Scientist: How does the starting antibody Fv sit on its target, a DUF2087 domain-containing protein from Micrococcales?

Target: MSTAPAPRGPERFLRDGRLEQMPRRWDDKRAVVLLLASRVLVLDEPTSERVLTERLAAVTDDPVGLRRAMVDMGYVSRTRDGSEYWRTVVVEP

Starting design: VH: QVQLVQSGAEVKKPGSSVKVSCKASGGTFSDYAIHWVRQAPGQGLEWIGRISPIIDRTNYNQKFKGRATITADKSTSTAYMELSSLRSEDTAVYYCARAAILSIIPFGYWGQGTLVTVSS VL: QIQLTQSPSSLSASVGDRVTITCSASSSVYDIYWYQQKPGKAPKAWIYYASKLVSGVPSRFSGSGSGTDYTLTISSLQPEDFATYYCQQSYYAPLTFGGGTKVEIK

Folding the sequences together gives this model.
């Protein structure tokens, strides 16, 4: 009798939709950051820094750090003055 | 509350162009991307592209690049989709759609649809 | 582009039946959205993040899945549930929809 398989994607690092601890492995880190970016930002829809930070607070205890990671990894773009953020297109590798 | 009201049905000949409008109300127009999706009779949904007015950016499904042009007029809170070089297979209902901000649903609000019929 | 394959393409079921619709992606996506469409109407958002119900959606609906394989389930089919259901992904561009599953009530 088989058991249900454990989640194999980055959602395995979430508990009730929250990231409690950032994964150590770079590939896992990139994957979970992309997942959370896709949950807090609609593709190419600009969102204020305040609203984005509020949404991130629902998924992490470090919303500023996660927001920075999303931008640094190239999954999220922003205006030069930092007033608007949006999820950018990700092309299937 | 968000409403997207589209222009009326159109009948077009092959080789011509059509321009469908989508007037948004309820919320700040320029803060949101407007997407265009079509549905041929008896068929599924197909994403055409989107416009994000505040960053002045458009993105298109490669299938429609070169034929589709999506624009917006912030002063009237209206987005437009123009499709050129029409063919019979372009007969479809064309929808505009926008994300629902509270639940981050990509197509949370939809216009009523505009039937475009391409026939000789 | 990501192909979303829905199964079955159509089904007929009786009121009270349990109905399951599947959506299979050609590559891993991590959030699938579901839409309900009735004839002559625009689609309505129904389920988001694979499993969360849009406000107002009856609790007999549920969604599950991860990676490439997702399902929408109706635990006890009601007459008002006849519609076509579409899955959709927005993880990769272009945004793509499944082909739809038409649910008919006998």
């Amino acid at each position: 009798m088989s058991t249900a398989p454990a989640p194999r994607g980055p959602e395995r690092f979430l508990r009730d939709g929250r990231l409690e601890q950032m994964p150590r492995r770079w590939d896992d880190k990139r994957a979970v950051v992309l997942l959370l970016a896709s949950r807090v930002l609609v593709l190419d829809e600009p969102t204020s820094e305040r609203v984005l930070t509020e949404r991130l607070a629902a998924v992490t205890d470090d919303p500023v750090g996660l927001r920075r990671a999303m931008v640094d990894m190239g999954y999220v773009s922003r205006t030069r003055d930092g007033s608007e953020y949006w999820r950018t297109v990700v092309v299937e590798p | 509350q968000v409403q997207l009201v589209q222009s009326g049905a159109e009948v077009k000949k092959p080789g011509s162009s059509v321009k469908v409008s989508c007037k948004a109300s309820g919320g700040t127009f320029s803060d949101y991307a407007i997407h265009w999706v079509r549905q041929a009779p008896g068929q599924g949904l197909e994403w055409i592209g989107r416009i994000s007015p505040i960053i002045d950016r458009t993105n298109y499904n490669q299938k429609f690049k070169g034929r589709a042009t999506i624009t917006a007029d912030k002063s009237t809170s209206t987005a437009y989709m123009e499709l050129s070089s029409l063919r019979s297979e372009d007969t479809a209902v064309y929808y505009c759609a926008r994300a629902a901000i509270l639940s981050i649903i990509p197509f949370g609000y939809w216009g009523q649809g505009t039937l475009v019929t391409v026939s000789s | 582009q990501i192909q979303l394959t829905q199964s079955p393409s159509s089904l007929s079921a009786s009121v009270g039946d349990r109905v399951t619709i599947t959506c299979s992606a050609s590559s891993s996506v991590y959030d699938i959205y579901w839409y309900q469409q009735k004839p002559g109407k625009a689609p309505k958002a129904w389920i988001y993040y694979a499993s969360k119900l849009v406000s107002g959606v009856p609790s007999r609906f549920s969604g599950s899945g991860s990676g490439t394989d997702y399902t929408l389930t109706i635990s006890s089919l009601q007459p008002e549930d006849f519609a076509t259901y579409y899955c959709q992904q927005s993880y990769y561009a272009p945004l793509t929809f499944g082909g739809g599953t038409k649910v008919e009530i006998k």

Colleague: The structures and all effects on binding are computed predictions, not measurements. H: and L: mark the antibody's heavy and light chains, each numbered sequentially; target residues have no prefix.

The heavy chain surrounds an acidic target loop. H:Arg50 and H:Arg57 form salt bridges with Asp44, H:Tyr32 lies against Glu45, and H:Ile55 covers Pro46 and nearby Trp86. The light chain meets a helix, with L:Tyr91 on Leu34 and both L:Asp31 and L:Tyr49 on Arg39, while L:Tyr92 follows the target's tail.

Scientist: What comes of the substitutions H:p.Tyr32Arg in CDR-H1 and L:p.Tyr49Ile in CDR-L2?

Colleague: The design is predicted to bind better and becomes the current lead. H:Arg32 keeps the Glu45 contact, adding a salt bridge to it and a hydrogen bond to the Pro46 backbone. L:Ile49 only grazes Arg39, losing tyrosine's bond to that backbone. Charge pairing plausibly contributes, but this step cannot separate the substitutions.

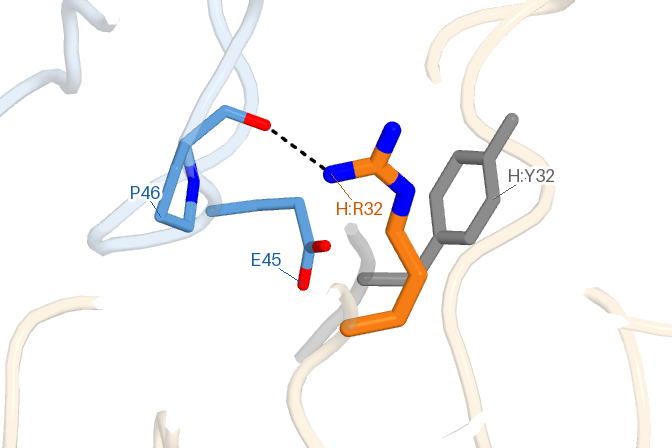
H:p.Tyr32Arg beside Glu45 and Pro46, with the old side chain gray, the new one orange and target residues blue. These views use one predicted model apiece and draw its polar contacts as dashes; only those that persist from model to model count as bonds in the text.

Scientist: And H:p.Ile55Val in CDR-H2, with L:p.Ile49Tyr?

Colleague: That ranks lower, so neither is kept. The shorter H:Val55 retains Trp86 but trades Pro46 for Asp44, and H:Ser52 loses its hydrogen bond to the Asp44 backbone. L:Tyr49 recovers its old hold on Arg39, apparently without compensating.

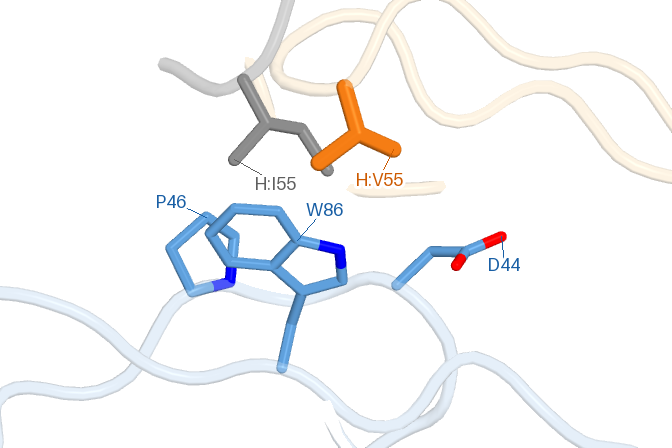
H:p.Ile55Val with Asp44, Pro46 and Trp86.

Scientist: What about combining H:p.Arg32Met, H:p.Ile54Tyr in CDR-H2 and L:p.Asp31Lys in CDR-L1?

Colleague: They are predicted to diminish binding sharply and are dropped. No reliable pose emerges, so the new contacts are unknown. The replaced residues supply salt bridges to Glu45 and Arg39 and contact with Pro46. A lysine near Arg39 could turn attraction into repulsion.

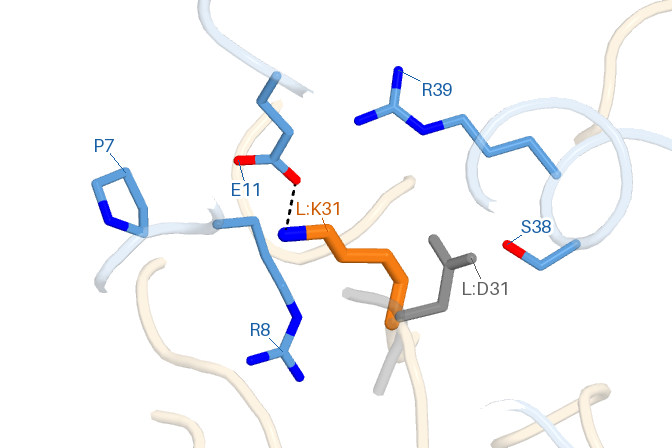
L:p.Asp31Lys near Glu11, Ser38 and Arg39.

Scientist: How does L:p.Tyr91Leu in CDR-L3 fare alone?

Colleague: It is expected to help and joins the current lead. Tyrosine touches Leu34 and Ser38, whereas leucine keeps only Leu34, and neighboring L:Tyr92 regains Val91. A smaller aliphatic side chain may fit this helix face more comfortably than a ring.

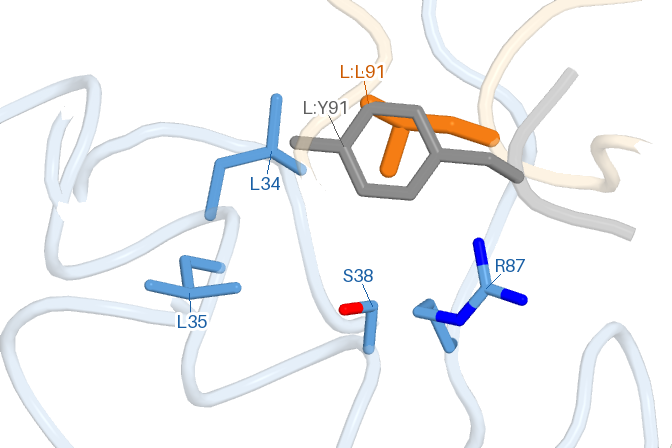
L:p.Tyr91Leu among Leu34, Leu35, Ser38 and Arg87.

Scientist: Suppose H:p.Arg32Tyr comes with L:p.Leu91Phe?

Colleague: The pair ranks far lower, and the current lead stands. H:Tyr32 touches Glu45 but cannot pair charges with it, while L:Phe91 puts a ring back against Ser38. The salt bridge from H:Arg57 to Asp44 also disappears. Either substitution could contribute.

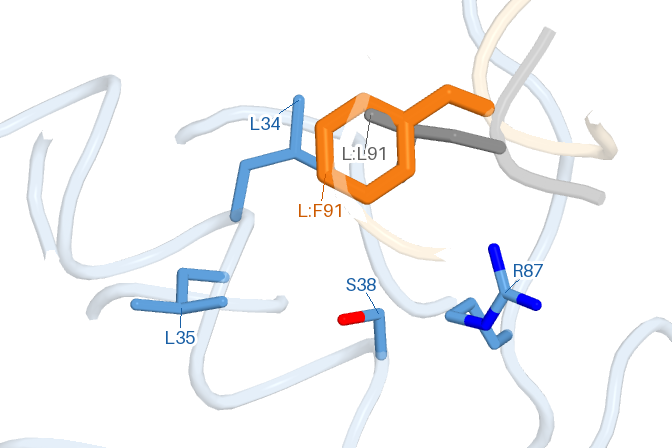
L:p.Leu91Phe with Leu34, Leu35, Ser38 and Arg87.

Scientist: What happens with H:p.Ala33Ser in CDR-H1, plus H:p.Ile101Ser and H:p.Ile104Thr in CDR-H3?

Colleague: This step is predicted to be harmful and is discarded. Both serines add hydrogen bonds to the acidic loop, but H:Ser101 gives up isoleucine's packing against Glu45, and H:Thr104 keeps Val40 while losing Val42 and Arg55. Polar groups must shed water to bind, so the new bonds may not repay the lost packing.

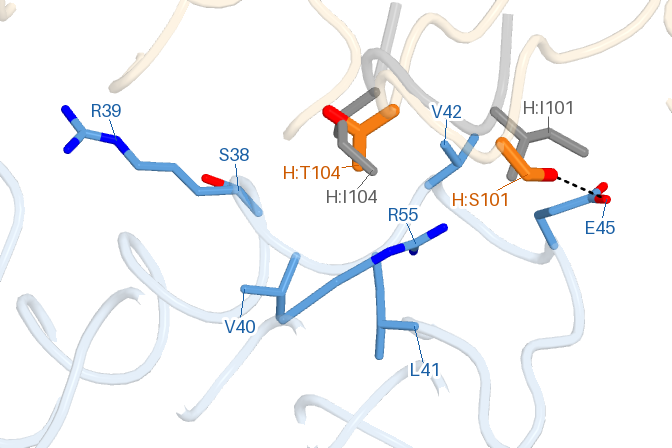
H:p.Ile104Thr and H:p.Ile101Ser near Val40, Val42, Glu45 and Arg55.

Scientist: And H:p.Arg32Tyr alongside H:p.Ile101Glu?

Colleague: That variant is predicted to bind worse, so it is set aside. The Glu45 salt bridge goes again. H:Glu101 merely brushes Arg55, losing isoleucine's backbone hydrogen bond there and its contact with Glu45. An added negative charge near Glu45 may also be unwelcome.

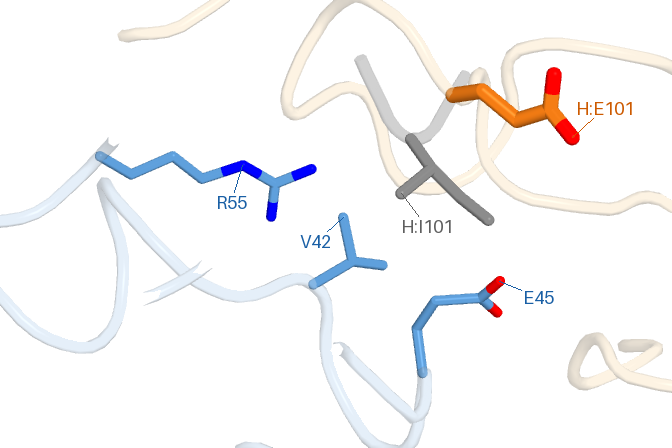
H:p.Ile101Glu with Val42, Glu45 and Arg55.

Scientist: How do H:p.Arg32Leu, H:p.Ile104Asp and L:p.Ile49Gln do together?

Colleague: They are expected to hurt badly, and none is kept. H:Leu32 rests on Glu45 without a salt bridge. H:Asp104 hardly reaches the target, where isoleucine covers Val40, Val42 and Arg55. L:Gln49 maintains contact with Arg39, so the visible losses lie on the heavy chain.

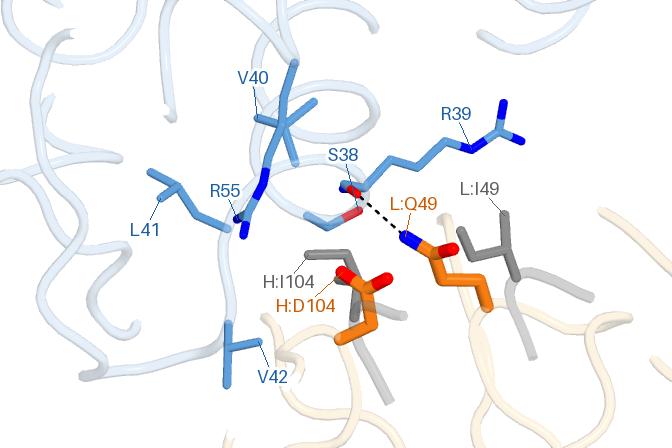
H:p.Ile104Asp and L:p.Ile49Gln around Arg39, Val40, Val42 and Arg55.

Scientist: What does L:p.Ser90Tyr in CDR-L3 do by itself?

Colleague: It is predicted to be harmless, ranking about the same, and the current lead is unchanged. The backbone hydrogen bond to Arg87 persists, while tyrosine reaches Val42 and Leu43 and bonds to the Leu43 backbone. Why those additions bring no gain is unclear.

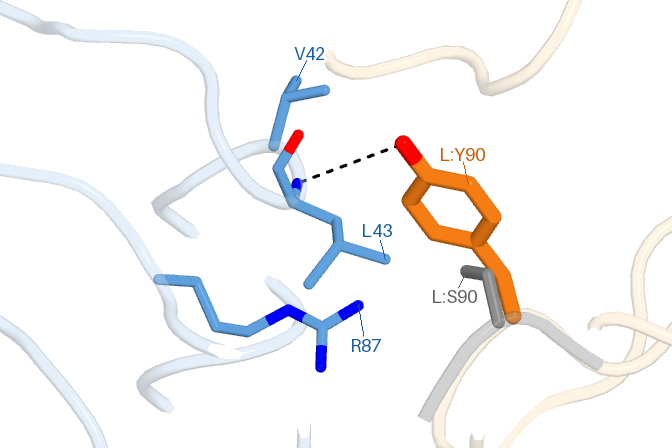
L:p.Ser90Tyr beside Val42, Leu43 and Arg87.

Scientist: And L:p.Ser90Tyr with L:p.Ala93Asn in the same loop and H:p.Leu102Tyr in CDR-H3?

Colleague: The combination is predicted to boost binding, and all three enter the current lead. L:Tyr90 makes the contacts just described, L:Asn93 touches Val89 as alanine does, and H:Tyr102, like leucine, only skims Arg55. H:Ser52 settles against Asp44, though H:Ile101 loses Glu45 and Arg55. With L:Tyr90 neutral alone, the contacts offer no clear source for the gain.

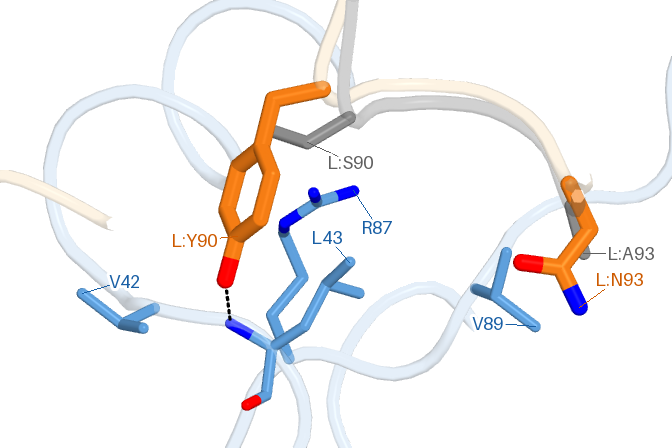
L:p.Ser90Tyr and L:p.Ala93Asn with Val42, Leu43, Arg87 and Val89.

Scientist: What follows from H:p.Tyr102Leu with L:p.Leu91Phe?

Colleague: It ranks lower and is not adopted. H:Leu102 gains a backbone hydrogen bond to Arg55, and L:Phe91 extends beyond Leu34 to Ser38 and Arg87, but L:Tyr90 loses its bond to Leu43. This fits the idea that a ring suits L:91 less well, without isolating it.

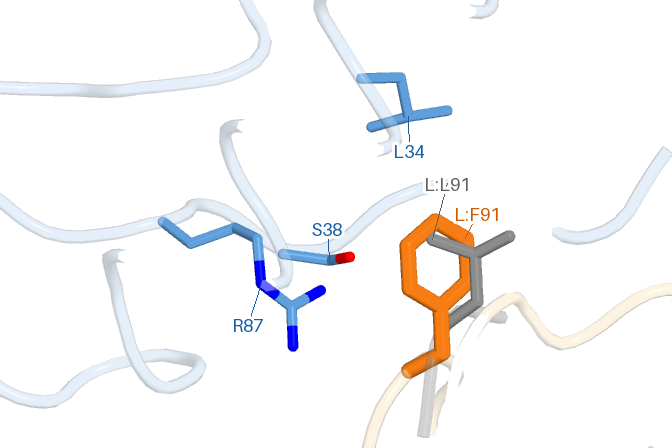
L:p.Leu91Phe near Leu34, Ser38 and Arg87.

Scientist: What about H:p.Arg32Tyr on its own?

Colleague: The design is predicted to bind far worse, so arginine stays. Tyrosine still lies against Glu45, but the salt bridge is gone, and H:Ile104 loses Arg55. This step isolates the position and suggests that contact without a complementary charge is a poor replacement.

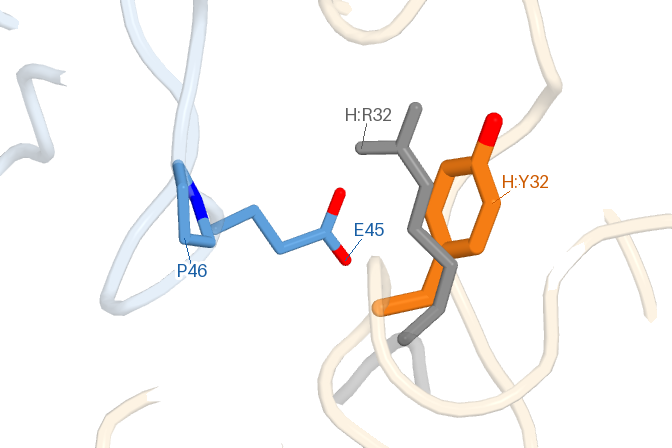
H:p.Arg32Tyr beside Glu45 and Pro46.

Scientist: How about L:p.Ile49Tyr with L:p.Asn93Ala?

Colleague: Together they rank much lower, leaving the current lead in place. L:Tyr49 adds a hydrogen bond to the Arg39 backbone, and L:Ala93 exchanges the Val89 contact for a backbone bond with Val90. These contacts do not explain so large a drop.

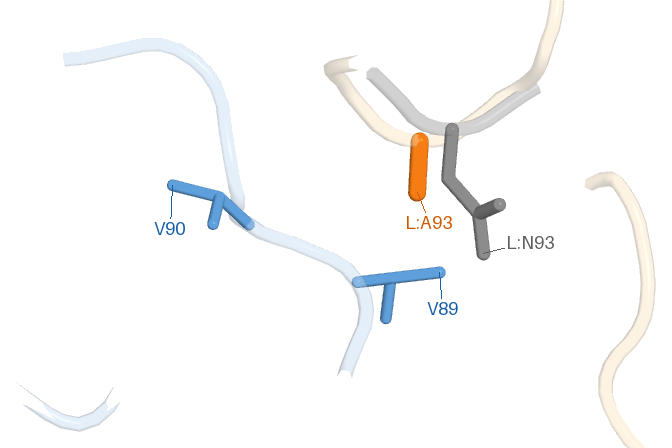
L:p.Asn93Ala with Val89 and Val90.

Scientist: And H:p.Ser52Tyr in CDR-H2, with H:p.Ile104Trp and L:p.Tyr90Asp?

Colleague: That step is predicted to be very harmful and is rejected. The complex cannot be placed with confidence. Large rings might crowd the sites where H:Ser52 meets Asp44 and H:Ile104 meets Arg55, while L:Asp90 would offer a charge to hydrophobic Val42 and Leu43.

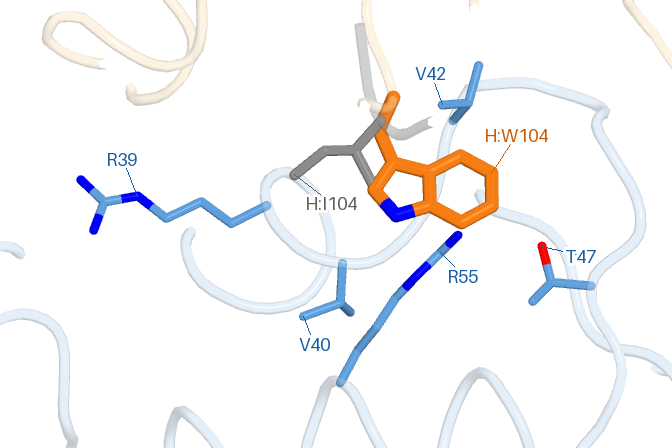
H:p.Ile104Trp laid onto the earlier design's pose, near Arg39, Val40, Val42 and Arg55.

Scientist: What is the effect of H:p.Ile55Trp alone?

Colleague: It is expected to hurt considerably, so isoleucine remains. Both side chains touch Asp44, Pro46 and Trp86, so the contacts give no explanation. One inference is that the site favors isoleucine's particular size and branched shape.

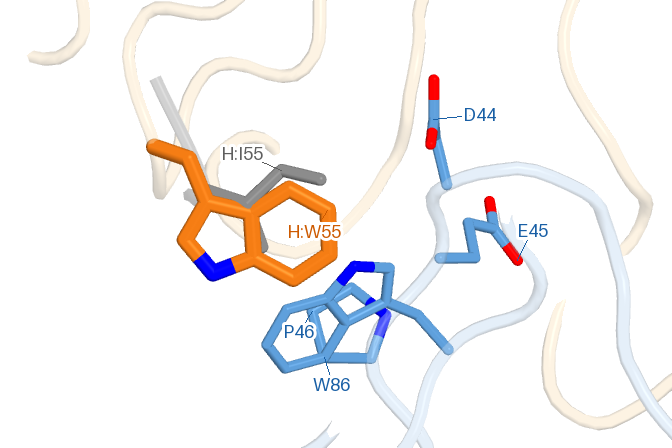
H:p.Ile55Trp among Asp44, Glu45, Pro46 and Trp86.

Scientist: Where does H:p.Arg50Tyr in CDR-H2 land, together with H:p.Ile55Met and L:p.Tyr90Leu?

Colleague: It ranks far lower, and nothing carries forward. H:Tyr50 reaches Val89 but replaces the Asp44 salt bridge with a hydrogen bond. H:Met55 loses Asp44, and L:Leu90 loses Val42 and Leu43 and scarcely meets Arg87. The hold on this loop appears to loosen from several sides.

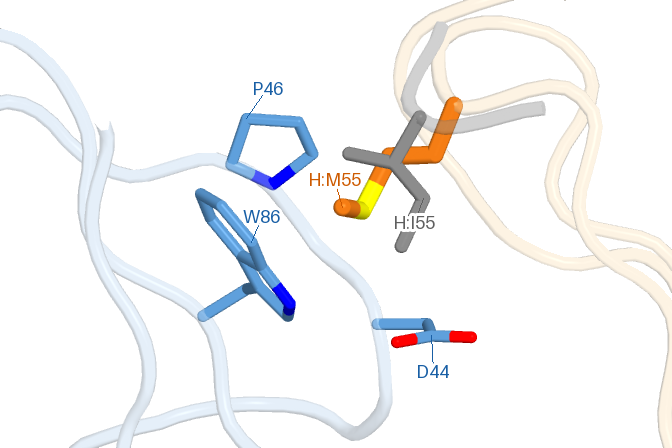
H:p.Ile55Met with Asp44, Pro46 and Trp86.

Scientist: And H:p.Ile55Lys with L:p.Asn93Tyr?

Colleague: They are predicted to diminish binding greatly and are left out. Despite the acidic residues nearby, H:Lys55 makes no lasting contact in place of isoleucine's packing. L:Tyr93 keeps Val89 and reaches Leu43, perhaps displacing its neighbors, since H:Arg50 and L:Leu95 lose Leu43 and L:Tyr90 loses its hydrogen bond there.

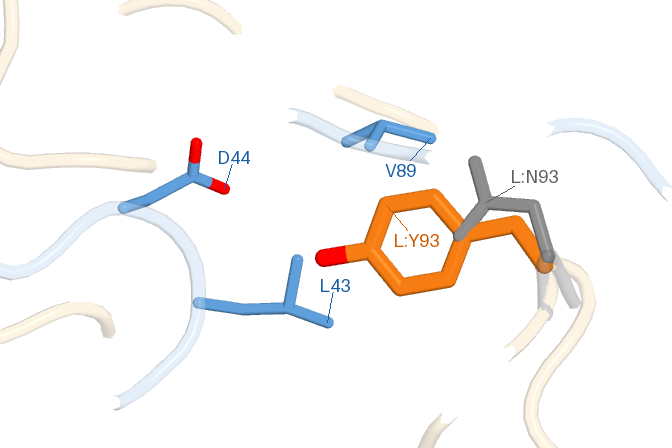
L:p.Asn93Tyr near Leu43, Asp44 and Val89.

Scientist: Which design ranks highest overall?

Colleague: The one carrying H:p.Tyr32Arg, H:p.Leu102Tyr, L:p.Tyr49Ile, L:p.Ser90Tyr, L:p.Tyr91Leu and L:p.Ala93Asn. It is predicted to bind far better than the start, with moderate confidence in the modelled interface.

Final design: VH: QVQLVQSGAEVKKPGSSVKVSCKASGGTFSDRAIHWVRQAPGQGLEWIGRISPIIDRTNYNQKFKGRATITADKSTSTAYMELSSLRSEDTAVYYCARAAIYSIIPFGYWGQGTLVTVSS VL: QIQLTQSPSSLSASVGDRVTITCSASSSVYDIYWYQQKPGKAPKAWIYIASKLVSGVPSRFSGSGSGTDYTLTISSLQPEDFATYYCQQYLYNPLTFGGGTKVEIK

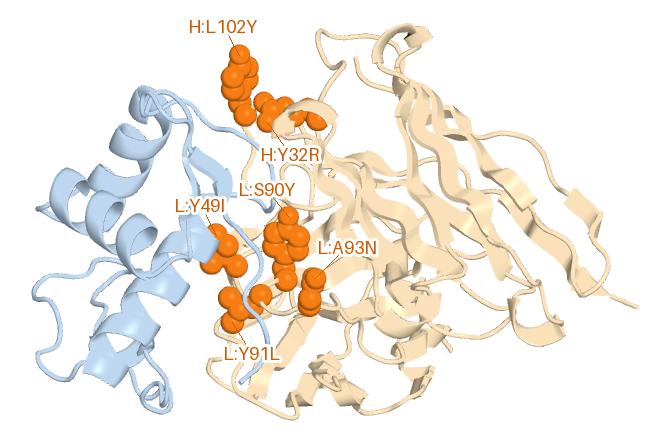
The whole final complex, with the target pale blue, the binder pale orange and side chains that differ from the start as orange spheres.

Scientist: So what does this target want from a binder?

Colleague: The predictions favor positive charge at the acidic loop, supported by medium-sized aliphatic side chains. Single substitutions give the clearest evidence: arginine over tyrosine at H:32 facing Glu45, isoleucine over tryptophan at H:55 against Pro46 and Trp86, and leucine over tyrosine at L:91 against Leu34.

Combined steps more tentatively favor keeping H:Arg50 paired with Asp44, L:Asp31 paired with Arg39, and isoleucine at H:104 and L:49. L:Tyr90, over Val42 and Leu43, shows a predicted benefit only in company with L:Asn93 and H:Tyr102.

The predictions argue against removing those salt bridges, placing rings at H:55 or L:91, and exchanging the CDR-H3 isoleucines at H:101 and H:104 for polar or acidic residues. Extra hydrogen bonds are an unreliable guide here, since several designs gain them and still rank lower.